Q: The target is an orphan protein from Gammaproteobacteria, possibly just one domain of it.

Target sequence: MNASQPLPDHQKLTVTYRVEPGCLGPQGIDYVDAFCAFAQEQVVDLDADFIHWNIIPRSNKTLAEMEYRVAKKQLTHDKADKYLQVFGKSLDEFEDHIMGESVALIERFFNR

Starting minibinder: SSAFVRQLRRALVRRIFDYAAEHGLKDALEIIKILYKVKDKLSDENNQKIIKKINELLDEKKSFKEILEEAEKLVKKLKKEEGVSN

Predicted structure:
């Protein structure tokens, strides 16, 4: 059974991760665009069979740090969780993992 | 539960990053790395104790350097109590 074939683009989950400049230190505003471009390249193949990553600066604190869409439609927390369960993940575990990976990416960015 | 502890960890990480601009990114990252290093090595109960301790030290306005030192000390103690000596 071939379970690894990529989904059509309109069925993929778009995961937007918005990066707070403060997470990059006192001069984070100067680095956030470059960091997001770096992080985007680092994760391009991560779960690419069902995820489109969109790593961008968090320009406004009213915007959520994590946002989920399918076919341009924003998903609720519960719907994102149900989507991820199809792939053996829970949303809570997924977001916890992303937070840990973001710390590793920050370290790599400044040590590049 | 595991889900509860994960939510507490994320909240603490967010809190640490909010202060990193004033308190130093390097030490902030070291504290956060401790949280993820012990995540799967210690029980949920002991992970919660570490998270609680760091939050208390932040409430007390301790420096990240002091928090890092106290967190490392607590991790060593809890690893010993869980039998990580062999």
């Amino acid at each position: 059974m071939n379970a690894s074939q990529p989904l059509p683009d309109h069925q993929k989950l778009t995961v937007t991760y918005r990066v707070e400049p403060g997470c990059l230190g006192p001069q984070g505003i100067d680095y956030v665009d470059a960091f997001c471009a770096f992080a985007q390249e680092q994760v391009v193949d991560l779960d690419a069979d069902f995820i489109h990553w969109n790593i961008i600066p968090r320009s406004n604190k009213t915007l959520a740090e994590m946002e989920y869409r399918v076919a341009k439609k924003q998903l609720t927390h519960d719907k994102a969780d149900k989507y991820l369960q199809v792939f053996g993940k829970s949303l809570d575990e997924f977001e916890d993992h992303i937070m840990g990976e973001s710390v590793a990416l920050i370290e790599r960015f400044f040590n590049r | 539960s595991s889900a509860f502890v994960r939510q507490l960890r994320r909240a603490l990480v967010r809190r640490i990053f909010d202060y990193a601009a004033e308190h130093g990114l390097k030490d902030a990252l070291e504290i956060i790395k401790i949280l993820y290093k012990v995540k799967d090595k210690l029980s949920d109960e002991n992970n919660q104790k570490i998270i609680k301790k760091i939050n208390e030290l932040l409430d007390e306005k301790k420096s990240f350097k002091e928090i890092l030192e106290e967190a490392e000390k607590l991790v060593k103690k809890l690893k010993k109590e869980e039998g990580v000596s062999n």

A: All structures and effects on binding here are a model's predictions, presumably reasonable, but not measured.

Q: What does F17D, in the binder's first helix, do?

A: It is predicted to be very harmful. F17 rests against the target's C23, V103 and I106, and with aspartate there the model finds no reliable binding arrangement. A short, charged side chain probably suits this nonpolar patch poorly.

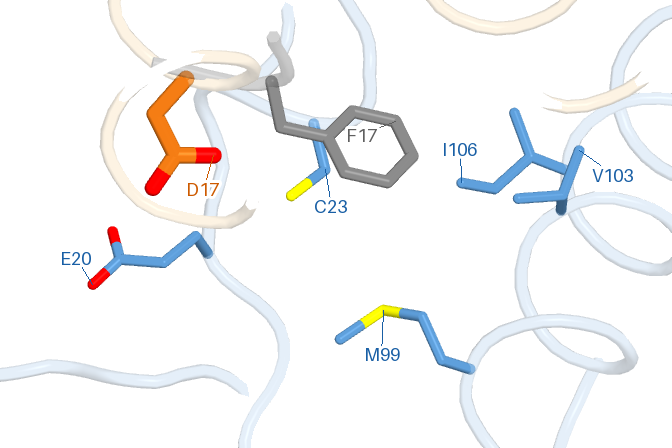
F17D overlaid on the earlier pose, with the old side chain gray, the new one orange, and target residues E20, C23, M99, V103 and I106 blue. These views use one predicted model apiece and draw its polar contacts as dashes; a bond that most other predictions lack is treated as absent in the text.

Q: And I32R, in the second helix?

A: Predicted affinity falls sharply. The binder's I32 touches the target's V103, whereas the arginine version cannot be placed with confidence. There may be little room for a long, charged group against that valine.

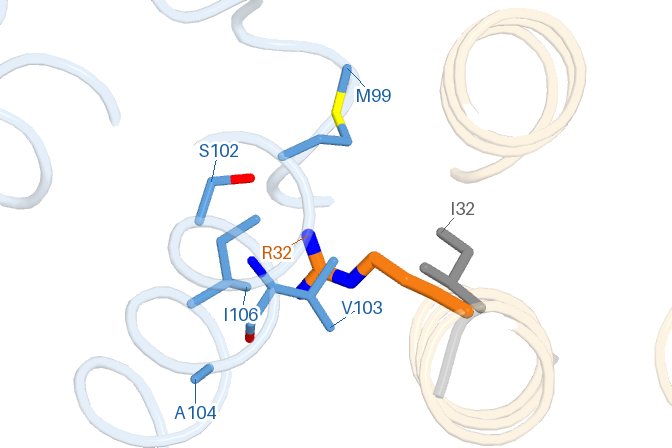
I32R overlaid on the earlier pose, near target residues M99, V103 and I106.

Q: What about R9Y with K33A, one in each of those helices?

A: The design ranks far worse, and its docking becomes uncertain. The edits remove two salt bridges, from the binder's R9 to the target's D96 and from K33 to the target's E107. Losing positive charge against an acidic surface is a plausible cause, though neither edit is tested alone.

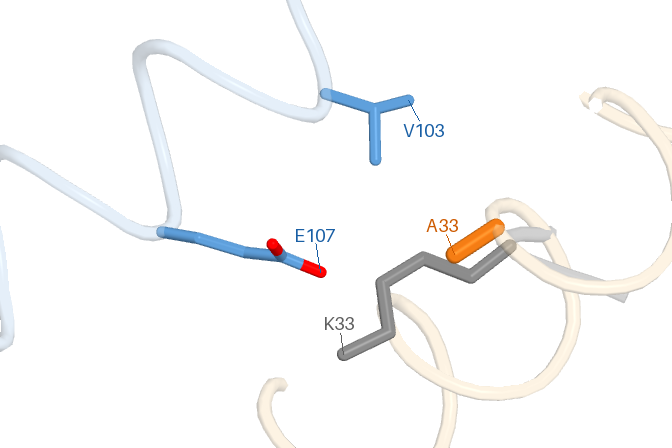
K33A beside target residues V103 and E107.

Q: How does A3R, near the N-terminus, fare with L25G in the second helix?

A: The pair is predicted to be deleterious. R3 gains a salt bridge to the target's D92, while the binder's R10 trades D92 for E65 and E95. Glycine gives up the leucine's contacts with target residues L24, G25 and F110, a loss that may outweigh the new bridge. The starting design remains the running best.

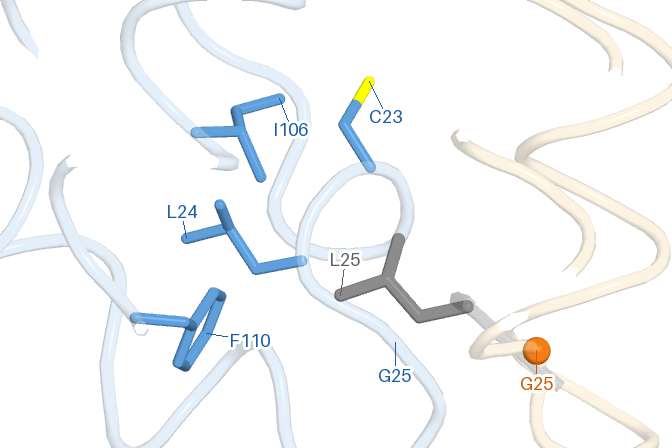
L25G with target residues C23, L24, G25, I106 and F110.

Q: What happens with F64L, in the fourth helix?

A: Predicted affinity rises greatly, and this becomes the running best. Neither residue makes lasting contact with the target, so the interface does not explain the gain. Leucine might fit the binder's own fold better.

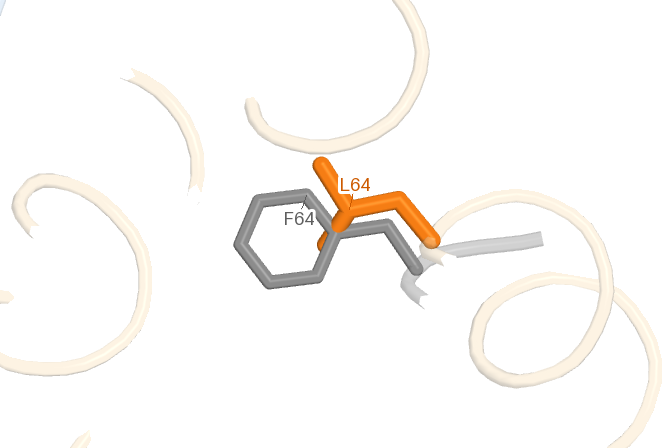
F64L, with no target residue near enough to draw.

Q: And I32A on top of that?

A: It is predicted to be helpful and joins F64L in the running best. Alanine still touches the target's V103, while the binder's L25 now reaches I106, and L29 reaches V103 and E107. The smaller side chain seems to let the second helix settle closer, which also fits the result with arginine.

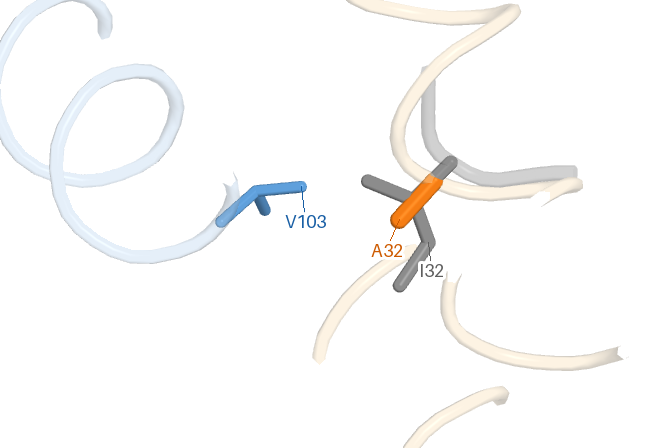
I32A next to the target's V103.

Q: What does K73E do in the fourth helix?

A: The charge reversal is predicted to be neutral and is not kept. Neither side chain engages the target, and the binder's L29 slips off V103 at no evident cost.

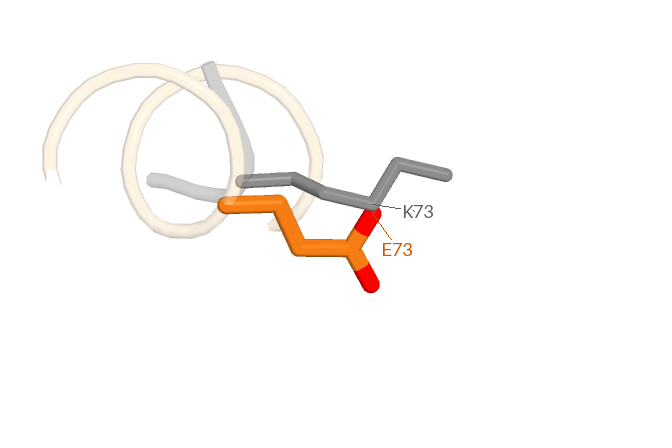
K73E, with no target residue within drawing range.

Q: How about R9H together with K33L?

A: This design ranks far worse. H9 only grazes the target's D96, and L33 lies against V103 instead of pairing with E107. The same two salt bridges disappear as with R9Y and K33A, suggesting that at least one of them matters a good deal.

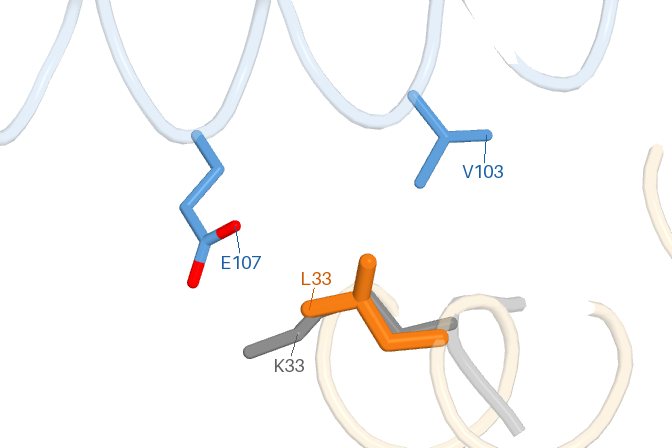
K33L with target residues V103 and E107.

Q: What about R10K, in the first helix?

A: It is predicted to be harmless, but brings no gain and is not kept. R10 makes a salt bridge and a backbone hydrogen bond with the target's D92, and touches E95, D96 and M99. Lysine instead pairs with E95, while the binder's Q7 hydrogen-bonds to D92. A positive charge here may matter more than its exact partner.

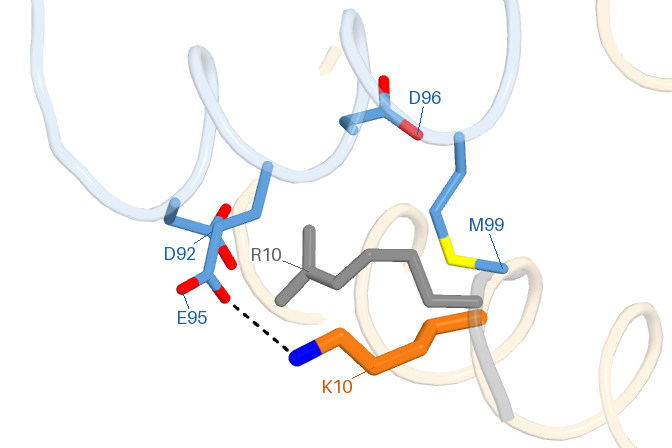
R10K among target residues D92, E95, D96 and M99.

Q: What comes of F17R?

A: Predicted affinity stays about level, so phenylalanine remains. Arginine keeps the contact with the target's C23, loses V103 and I106, and adds a salt bridge to E65. Unlike aspartate, it has a long carbon stem and a charge complementary to E65, which together may make up for the missing ring.

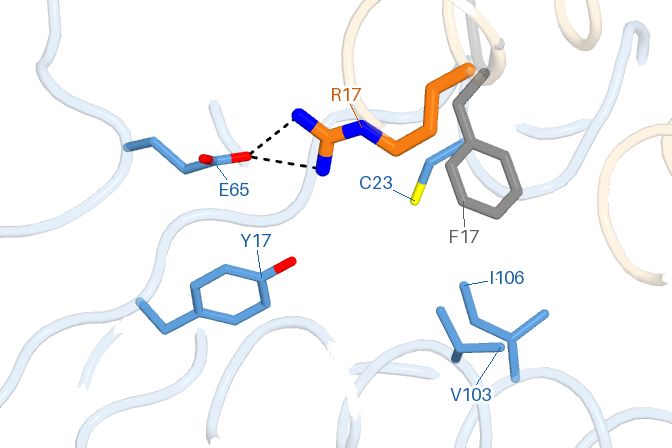
F17R with target residues Y17, C23, E65, V103 and I106.

Q: And R10E?

A: That edit is predicted to be strongly deleterious, leaving no trustworthy model of the complex. Arginine sits among the target's D92, E95 and D96, which would probably repel a glutamate.

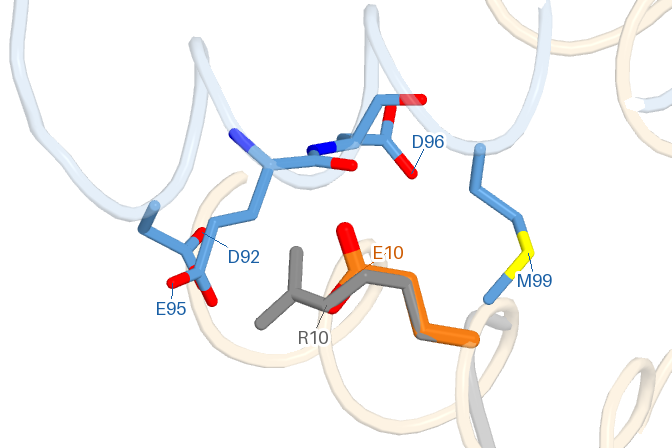
R10E overlaid on the earlier pose, with target residues D92, E95, D96 and M99.

Q: What of Q7E in the first helix, combined with A32S?

A: Predicted affinity falls a long way. E7 puts a negative charge near the target's D92, which glutamine only brushed. S32 still meets V103, but brings a polar hydroxyl to it, and the binder's L29 loses that valine. Either edit, or both, could be responsible.

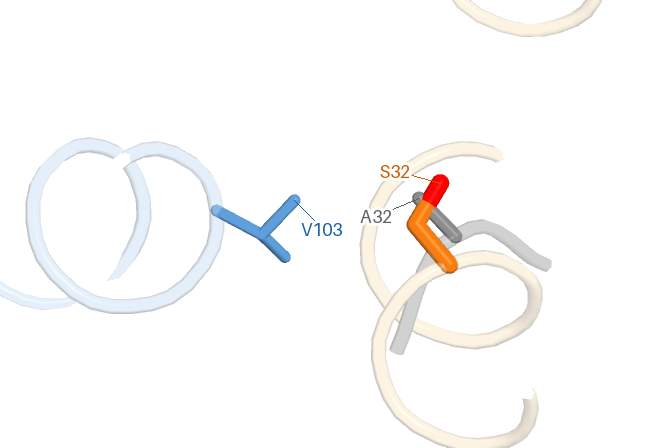
A32S beside the target's V103.

Q: How does R14L, in the first helix, compare?

A: It ranks worse than the running best. Leucine preserves the contact with the target's M99 but cannot form the arginine's salt bridge to E65, the likely cost. The binder's R10 also shifts from D92 and D96 into a bridge with E95.

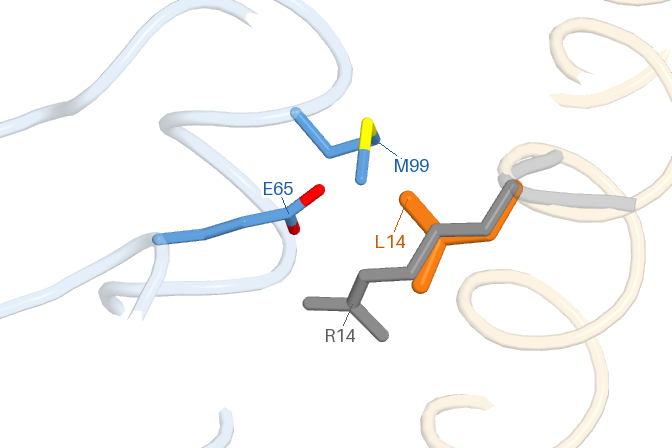
R14L with target residues E65 and M99.

Q: Suppose R10K is paired with E30Q in the second helix?

A: The combination is predicted to be neutral and is not carried forward. K10 again bridges to the target's E95. Q30 replaces a like-charge encounter with the target's E107 by a hydrogen bond. Since R10K alone is also neutral, that apparent repulsion seems to cost little.

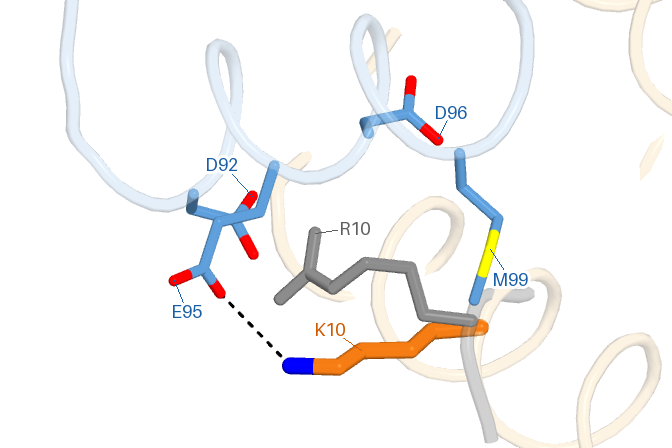
R10K with target residues D92, E95, D96 and M99.

Q: And R10Y with K39P, also in the second helix?

A: Together they are predicted to be harmful. Tyrosine lies against the target's E95 and M99 but lacks the arginine's bonds to D92. Proline removes the salt bridge that K39 makes to D96 in the running best, and may distort the helix. Their separate effects are unknown.

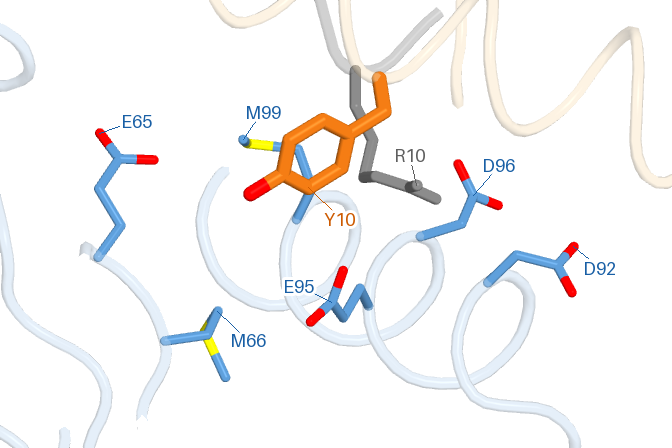
R10Y near target residues E65, D92, E95, D96 and M99.

Q: What does F17G do?

A: Predicted affinity falls steeply. Glycine loses the target's V103 and I106 and only skims G22 and C23, although the binder's A21 gains a backbone hydrogen bond to G22. Taken with aspartate and arginine, this suggests that position 17 needs a large side chain to fill the space.

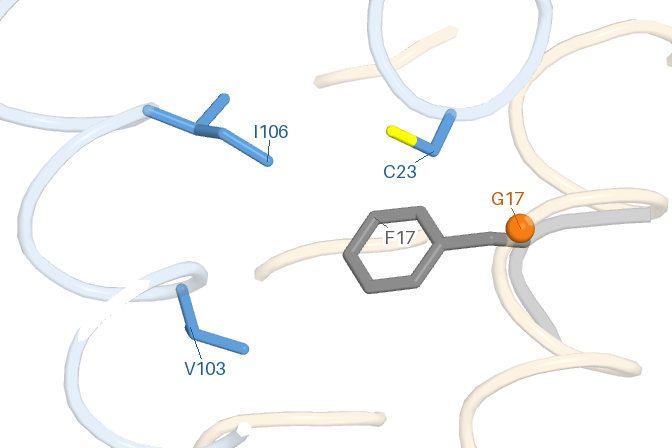
F17G facing target residues C23, V103 and I106.

Q: And L29R, in the second helix?

A: The design ranks much worse. Leucine spans the target's V103, I106 and E107, while arginine retains only I106 and forms no salt bridge with E107. This spot appears to need a nonpolar fit, despite the acid nearby.

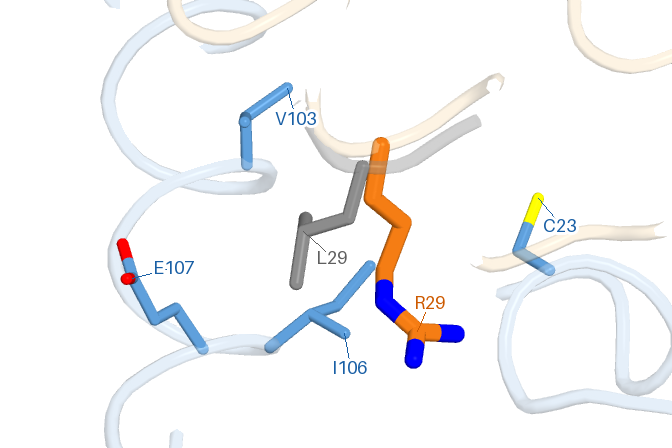
L29R with target residues C23, V103, I106 and E107.

Q: What about L8A in the first helix with N47Y in the third?

A: The pair is predicted to be beneficial and enters the running best. Neither position holds a steady contact with the target before or after, so the contacts offer no explanation, and neither edit can be credited alone.

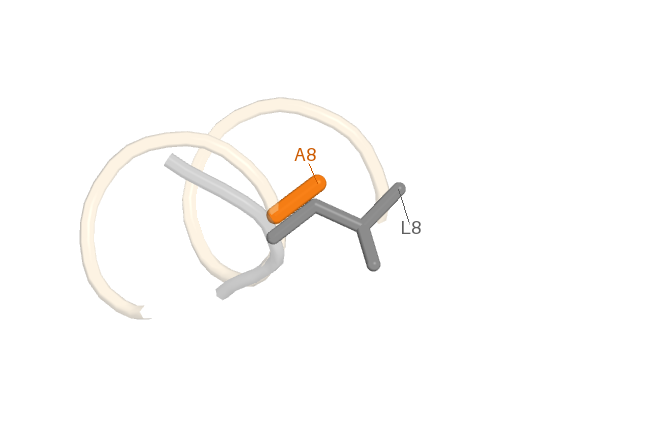
L8A, with no target residue close enough to show.

Q: Which design is best overall?

A: The one carrying L8A, I32A, N47Y and F64L. It ranks far better than the start, and its interface is predicted with confidence.

Its sequence: SSAFVRQARRALVRRIFDYAAEHGLKDALEIAKILYKVKDKLSDENYQKIIKKINELLDEKKSLKEILEEAEKLVKKLKKEEGVSN

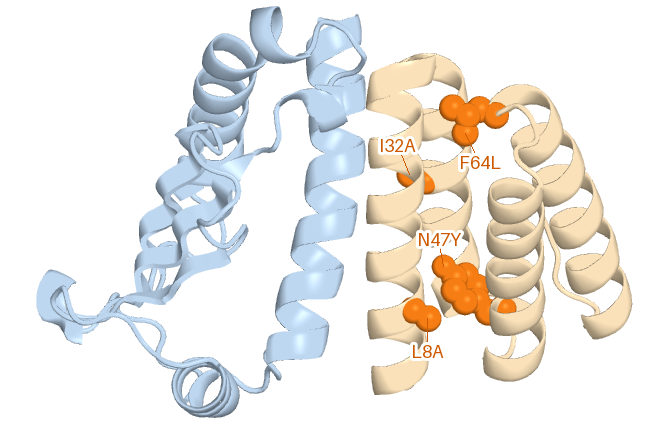
The final complex, with the target pale blue, the binder pale orange, and side chains that differ from the start as orange spheres.

Q: What does this target want from a binder?

A: The predictions favor two helices that cover a nonpolar patch and offer positive charges to the acids around it. The binder's F17, L25, L29 and A32 cover the target's C23, L24, V103, I106 and F110. Position 17 favors a large side chain, phenylalanine or arginine, position 29 favors leucine over arginine, and position 32 does best with small, nonpolar alanine. V13 and Y36 meet the target's M99 and Y36 hydrogen-bonds to D96, though neither is varied here.

For the acids, the predictions favor arginine or lysine at binder position 10, facing D92 or E95, and R14 facing E65. They also favor keeping R9 and K33, tested only together, opposite D96 and E107. They disfavor an acid at 10 or 17, glycine at 17, arginine at 29 or 32, and possibly an acid at 7 or glycine at 25. Positions away from the interface deserve attention too, since the large predicted gain from F64L comes without any steady contact between that residue and the target.